# Tuning a minibinder against a potassium channel C-terminal domain

The starting design is a 67-residue minibinder that meets its target with two helices and a strand. The target is the inward rectifier potassium channel C-terminal domain-containing protein from Halobacteriovorax sp. DA5.

Target sequence: MTGIFYAAIITGLAFSKFARPSAKIIFTNNIIIAPFDGVPTLMFRIANSRDTHIIDASVKLAALIPYISKEGHHIRRTCNLNLMNTENPTFLLTWTVMHPIDTESPLYGLTIEEIKEKSISFSTSFTGIDKVLTQTVHTNHIYVAKDLVKARKFKDVLKHDQEDIYQLNLDNFHLIED

Starting design: SVHLILRAVKRGRFRLRQIAPDRMELEVGYDDGTTETFVERIPADEIRRLSPDELLERVLQEIVAHQ

Computed backbone of the complex, before any changes:
């Protein structure tokens, strides 16, 4: 009994080191509201942090809206948010996910302060296939009131140095511009 | 291979330039000191509209599609 348990623990540790997925998806620290084509737009950014590519990538975003029934029951309603781009056939570096806050949005007409006062949070999920390992990648993230910021845009990770030449600065991934 | 291209780009060992209204050139420098140049056709209206980050992603997607 004891020897079998000990061998199983050692085997499990060795297996987990060799079986780790190569793809790693990271999310920006903030979710922002920024203008896009004149429309206030809820945005966050994701990155593929590894040297592999992900195929058939898809993303979902939902608002979690607290609600109190007439009877005093506290629940959170999940409202799926429409996205400008929900699928990416080949995801390589970065992807900015956008929800336009138009008349069909549950956020329409709300200021950022009202969204925070209502304790609205945002749940997102990513799925895709790591091409190298032929493995499904699933990652979830949640943005809460403190993570929501008004901004003009996310700072570009590609910096234009000259007319035809660019530099990559991944340190800018989490940064926003006012 | 795609893996090596992505590594070179993420390490900043590349140059991206527009060489025609509908053509982008990506030059990558590999760890062994060699270079490789890719020329991809991208519709001119996309090149004008895409941000630098989006344009690099779009060019890389085209390169990967041809591998």
């Amino acid at each position: 009994m004891t020897g079998i348990f000990y061998a199983a623990i050692i085997t499990g540790l060795a297996f987990s080191k060799f079986a780790r997925p190569s793809a790693k998806i990271i999310f920006t620290n903030n979710i922002i509201i920024a203008p896009f084509d004149g429309v206030p737009t809820l945005m966050f950014r994701i990155a593929n942090s590894r040297d592999t590519h992900i195929i058939d990538a898809s993303v979902k975003l939902a608002a979690l809206i607290p609600y109190i029934s007439k009877e005093g029951h506290h629940i959170r309603r999940t409202c799926n948010l429409n996205l400008m781009n929900t699928e990416n056939p080949t995801f390589l570096l970065t992807w900015t996910v956008m929800h336009p806050i138009d008349t069909e949005s549950p956020l329409y007409g709300l200021t950022i302060e009202e969204i925070k006062e209502k304790s609205i949070s945002f749940s997102t999920s990513f799925t895709g296939i790591d091409k190298v390992l032929t493995q499904t990648v699933h990652t979830n993230h949640i943005y809460v009131a403190k993570d929501l910021v008004k901004a003009r845009k996310f700072k570009d990770v590609l910096k234009h140095d000259q007319e035809d030449i660019y530099q990559l600065n991944l340190d800018n991934f989490h940064l926003i511009e006012d | 291979s795609v893996h090596l291209i992505l590594r070179a780009v993420k390490r900043g060992r590349f140059r991206l330039r527009q060489i025609a209204p509908d053509r982008m050139e990506l030059e990558v420098g590999y760890d062994d000191g060699t270079t490789e140049t890719f020329v991809e056709r991208i519709p001119a209206d996309e090149i004008r509209r895409l941000s630098p980050d989006e344009l690099l992603e779009r060019v890389l997607q085209e390169i990967v599609a041809h591998q």

All structures and binding outcomes here are computed predictions, not measurements.

Binder helix 1 lies along target Asp51, Thr52 and His53, while strand 1 reaches target Asp164, Tyr166 and Leu168. Helix 3 covers target Leu92, Leu93 and Leu158, placing binder Asp53 near target Arg45 and Asp156. Each step starts from the best design so far, and only improvements carry forward.

## Step 1: H3Y+K10R

Built from the starting design, H3Y+K10R is predicted to bind neither more nor less strongly. Tyr3 rests on target Asp51 as histidine did. Arg10 adds a salt bridge to that aspartate and a hydrogen bond to the backbone of target Leu92, but binder Val64 loses target His53. Neither replacement is kept.

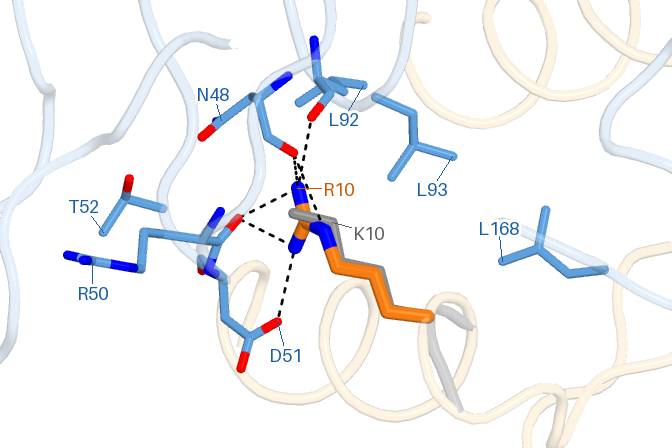
K10R near target Asp51, Leu92 and Leu93, with the old side chain gray, the new one orange and target residues blue. The close-ups each come from a single predicted structure, whose polar contacts are dashed; the description keeps to bonds found in a majority of the models.

## Step 2: R17M+D53M

Under R17M+D53M, the interface is expected to become much stronger. Met17 touches target Asp164 as arginine did. Met53 trades a salt bridge to target Arg45 and backbone hydrogen bonds for packing against target Leu93, Val157, Leu158 and Leu168. Binder Arg13 also gains a salt bridge to target Asp161.

Covering a hydrophobic patch while removing a negative charge beside target Asp156 is the likely benefit, though neither replacement is tested alone. Both carry forward.

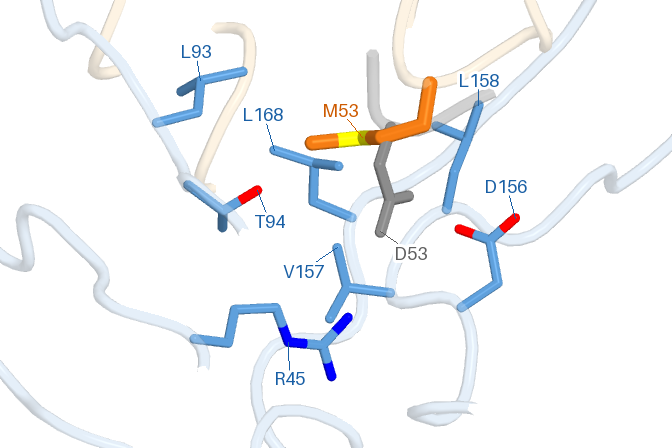
D53M among target Arg45, Leu93, Asp156, Val157, Leu158 and Leu168.

## Step 3: D45E+V64L

D45E+V64L falls far behind the best design so far in predicted binding. Binder Asp45 has no steady target contact, and Val64 sits against target His53 and Leu92. The variant cannot be placed reliably, and the contacts do not explain why such mild replacements cost so much.

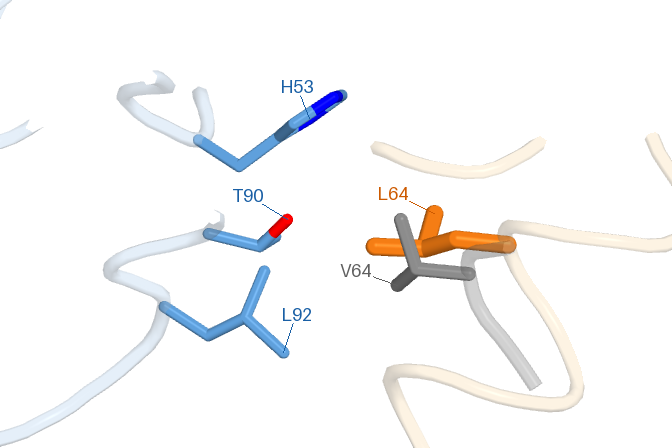
V64L beside target His53, Thr90 and Leu92.

## Step 4: L6F+R7I

The thing to know about L6F+R7I is that it greatly weakens the modelled interaction. Phe6 keeps leucine's partners and adds target His53, which binder Val2 loses. Ile7 still touches target Asp51, but without a complementary charge. Crowding or poorer electrostatics could be responsible.

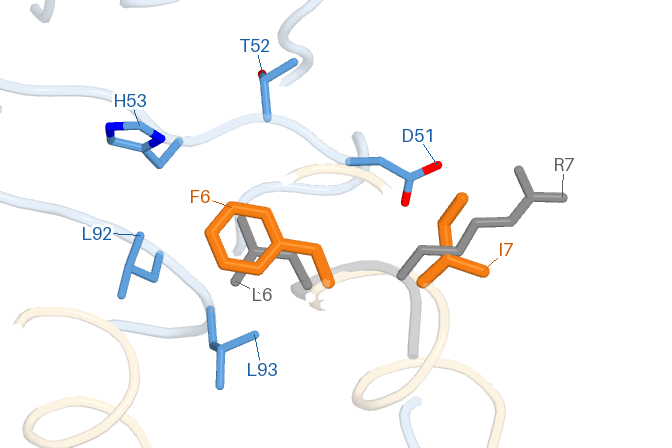
L6F+R7I beside target Asp51, Thr52, His53 and Leu92.

## Step 5: L6F+R11L+E57K+Q61F

The L6F+R11L+E57K+Q61F variant is predicted to be a far weaker binder, with no dependable placement. It removes binder Glu57 and Gln61, which hydrogen-bond to target Thr94 and Thr90 respectively. Phenylalanine's side chain cannot replace such a bond, which may contribute.

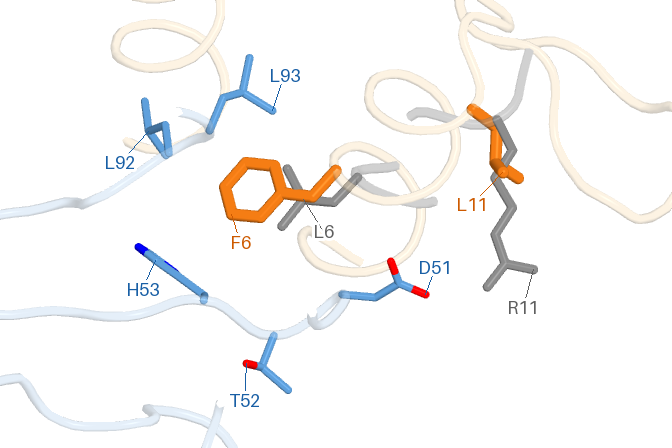
L6F+R11L near target Asp51, His53 and Leu92.

## Step 6: R11Q+M17R+S51D+M53D

With R11Q+M17R+S51D+M53D, the computed interface becomes much weaker and its geometry uncertain. Both methionines revert, removing the Met53 side chain from the target's hydrophobic patch. That seems likelier to matter than changing binder Arg11 and Ser51, which make little or no contact.

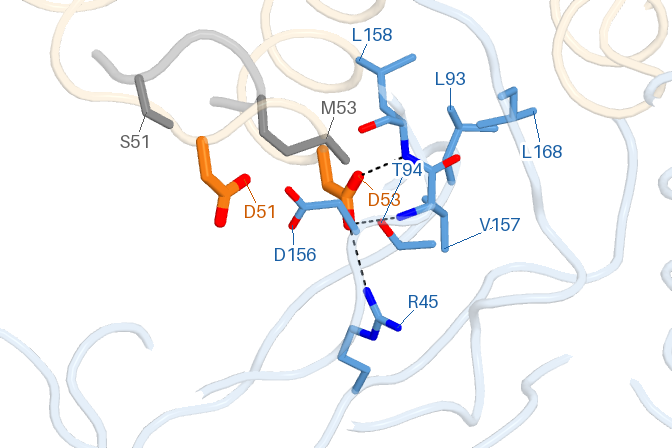
M53D+S51D with target Arg45, Asp156 and Leu158.

## Step 7: M17K+M53E

M17K+M53E is predicted to underperform the best design so far by a wide margin. Lys17 forms a salt bridge with target Asp164, and Glu53 forms one with target Arg45. However, Glu53 sits near target Asp156 and lacks methionine's contacts with target Leu93 and Leu168, while binder Arg13 loses its bridge. The new ion pairs apparently cannot cover these costs.

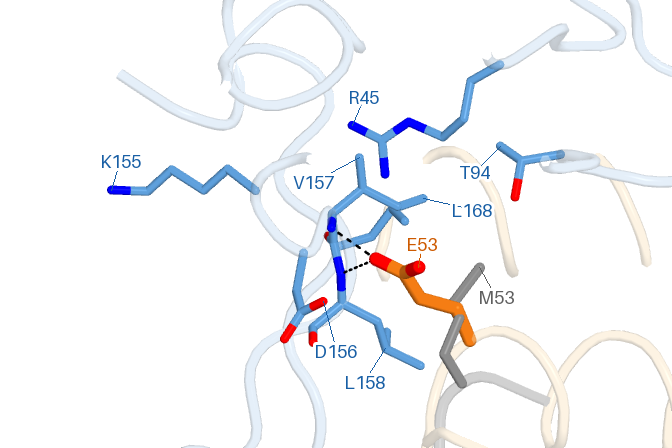
M53E near target Arg45, Asp156, Val157 and Leu158.

## Step 8: L6W+R13L

L6W+R13L sharply weakens the predicted interaction. Trp6 gains target His53 but loses target Asp51, and binder Gln61 lets go of target Thr90. Leu13 still touches target Asp161 but cannot form arginine's salt bridge. Both bulk and lost charge are plausible causes.

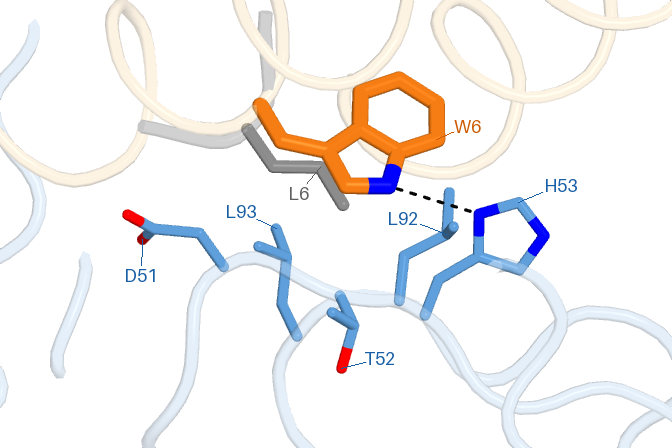
L6W beside target Asp51, Thr52, His53 and Leu92.

## Step 9: L6N+F14W+E57N+V64Y

The L6N+F14W+E57N+V64Y variant is a much weaker binder in the prediction, and no clear bound arrangement emerges. Binder Leu6 and Val64 previously lay against target Leu92, Phe14 against target Tyr166, and Glu57 against target Leu93. All three binding segments change, so no single cause can be assigned.

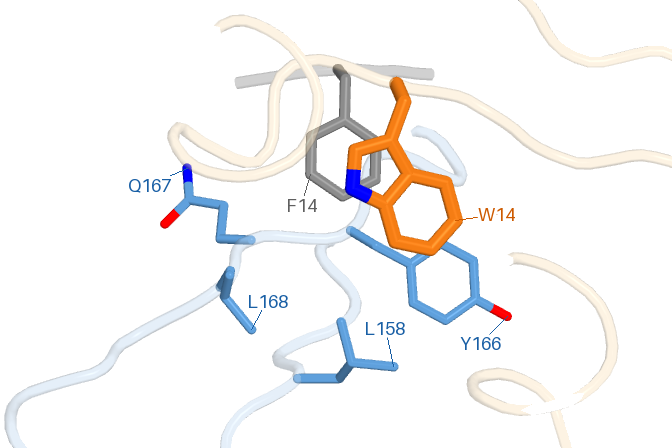
F14W near target Leu158, Tyr166 and Gln167.

## Step 10: K10W+R13V+F14M+L56Y

Under K10W+R13V+F14M+L56Y, the interface is expected to weaken greatly, leaving no trustworthy fit. Tryptophan is probably a poor substitute for binder Lys10, which hydrogen-bonds to the backbone of target Asn48 and Arg50. Valine also cannot reproduce the bridge from Arg13 to target Asp161.

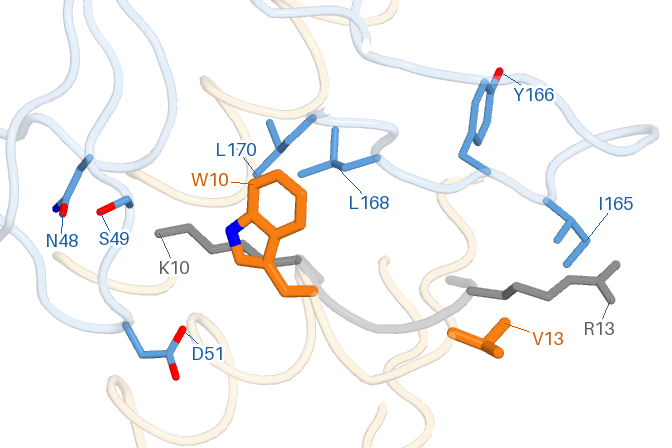
K10W+R13V laid onto the earlier design's pose, near target Asn48, Asp51 and Ile165.

## Step 11: V2P+K10R+E57Q+V64L

V2P+K10R+E57Q+V64L outperforms the best design so far in predicted binding. Arg10 exchanges lysine's backbone hydrogen bonds for a salt bridge with target Asp51. Gln57 bonds to the backbone of target Leu92, Leu93 and Thr94, where glutamate bonded only to Thr94. An amide both donates and accepts hydrogen bonds, which may suit this stretch. Leu64 keeps valine's partners, and Pro2 only grazes target His53.

All four carry forward, with no individual credit possible. K10R and V64L appeared earlier in sets that brought no gain, so the accompanying replacements seem to matter.

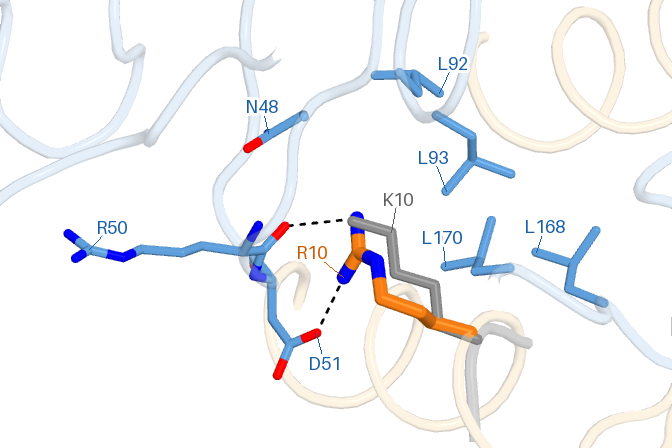
K10R beside target Arg50, Asp51 and Leu93.

## Step 12: L6I+R15A+L16A+L60F

The main point about L6I+R15A+L16A+L60F is that it severely weakens the modelled interaction, leaving the binder's position unresolved. Binder Arg15 had rested on target Asp164 and Ile165, and Leu16 on target Tyr166. Alanine can still form backbone hydrogen bonds, but probably loses the packing that supports them.

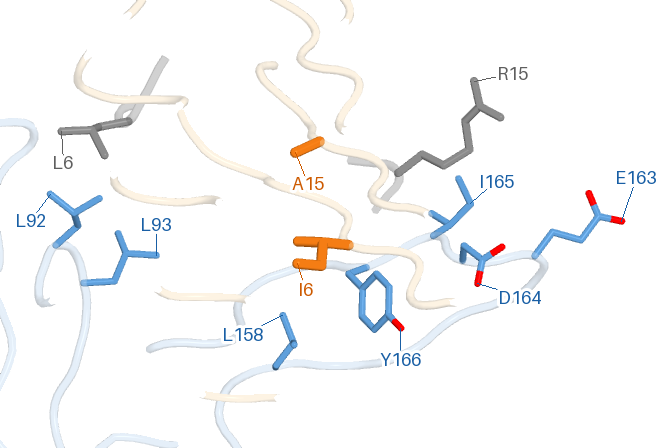
L6I+R15A laid onto the earlier design's pose, with target Leu92, Asp164 and Ile165.

## Step 13: L6T+R10K+G12M+R13L

The L6T+R10K+G12M+R13L variant is predicted to bind far more weakly. The binder shifts, with Lys10 and Met12 making backbone hydrogen bonds to target Leu170 and Leu168 respectively. These apparently cannot offset the losses: Thr6 has no steady contact, the Arg10 and Arg13 salt bridges disappear, and binder Met53 leaves target Leu93 and Thr94.

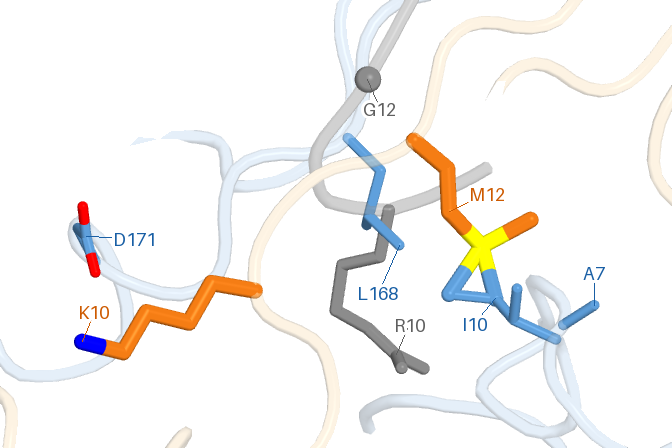
R10K+G12M near target Leu168 and Asp171, with the old binder laid onto the new pose.

## Step 14: R10H+G12K+M17N+Q61R

With R10H+G12K+M17N+Q61R, the computed interface becomes far weaker and has no settled arrangement. Histidine, shorter and mostly neutral, is unlikely to preserve the bridge from Arg10 to target Asp51. Replacing Gly12 may also strain the binder's loop, and Arg61 may disturb glutamine's bond to the backbone of target Pro89.

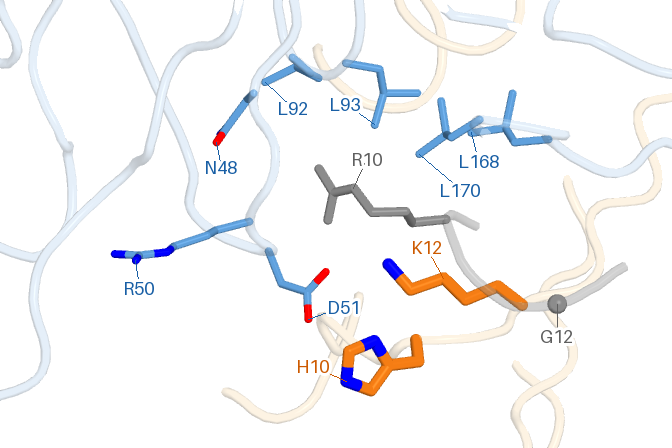
R10H+G12K laid onto the earlier design's pose, near target Arg50, Asp51 and Leu168.

## Step 15: R7Y+F14K

R7Y+F14K is predicted to trail the best design so far badly, and yields no convincing complex. Tyr7 lacks the charge that paired arginine with target Asp51, while Lys14 puts a charge where a ring lay against target Tyr166. Either could explain the loss.

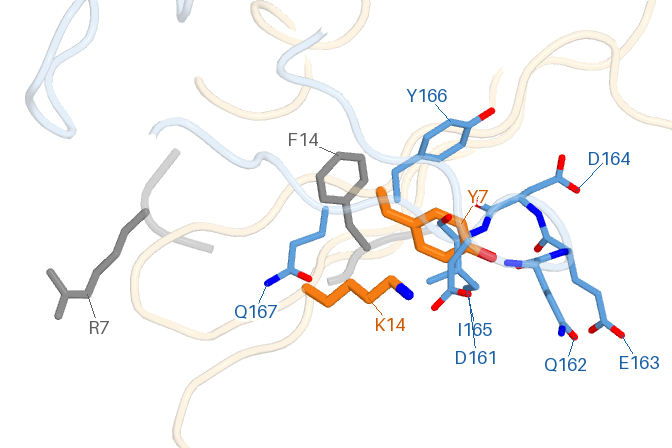
R7Y+F14K laid onto the earlier design's pose, with target Ile165, Tyr166 and Gln167.

## Step 16: R10H+L16K+L56F+Q61N

R10H+L16K+L56F+Q61N greatly weakens the expected interaction, and the new contacts cannot be read reliably. Besides removing Arg10 and shortening Gln61, it changes two packing leucines: Leu16 on target Tyr166 becomes charged, and Leu56 on target Leu93 becomes bulkier. The damage may be shared.

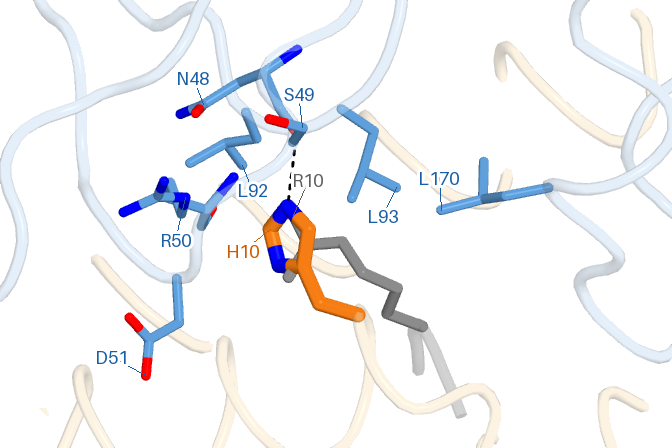
R10H near target Arg50, Asp51 and Leu93.

## Step 17: R7H+R10L+R15N+M53H

The R7H+R10L+R15N+M53H variant is modelled as much the weaker binder, without a credible placement. Both arginines that bridge to target Asp51 are gone, and a polar ring replaces Met53 at the hydrophobic patch. This probably undermines two anchors at once.

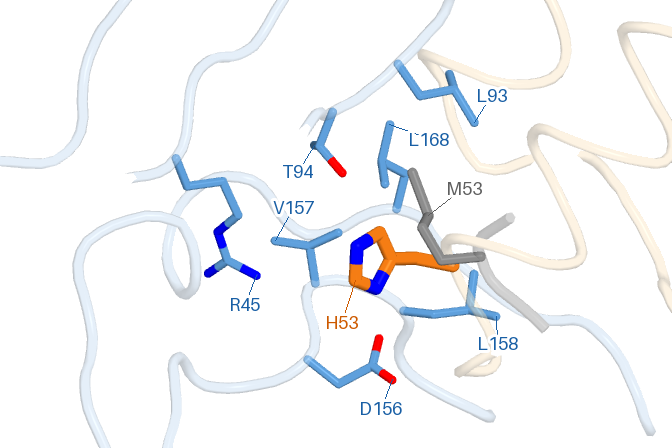
M53H among target Leu93, Val157, Leu158 and Leu168.

## The final design and what the target wants

The best design overall comes from step 11 and carries V2P+K10R+R17M+D53M+E57Q+V64L. It is predicted to bind far better than the start, with a confidently modelled interface.

Final sequence: SPHLILRAVRRGRFRLMQIAPDRMELEVGYDDGTTETFVERIPADEIRRLSPMELLQRVLQEILAHQ

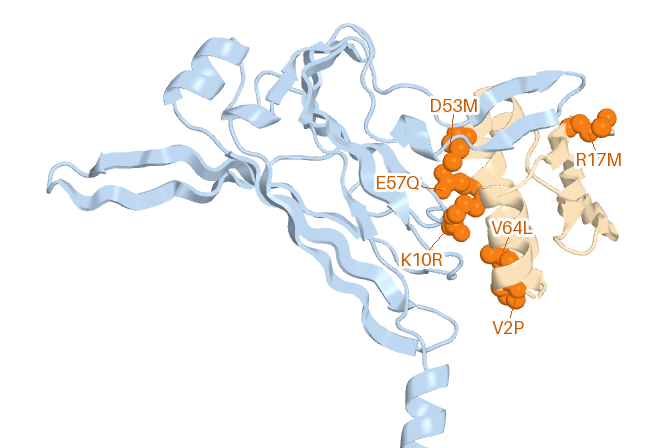
The final complex, with the target pale blue, the binder pale orange and side chains that differ from the start as orange spheres.

On binder helix 3, the predictions favor a flexible hydrophobic side chain, Met53, against target Leu93, Val157, Leu158 and Leu168. They also favor neutral amides at binder positions 57 and 61 for bonding to the target backbone, with leucines at 56 and 64 for packing.

Elsewhere, the favored design pairs binder Arg7 and Arg10 with target Asp51, and binder Arg13 with target Asp161. Binder Phe14 and Leu16 make backbone hydrogen bonds to target Tyr166 and Asp164 respectively, and both hydrophobic residues lie against that tyrosine.

The predictions argue against an acid at binder position 53, aromatic bulk at 6, charges at 14 or 16, and removal of the bridging arginines. Every step combines replacements, so these preferences remain inferences about individual positions.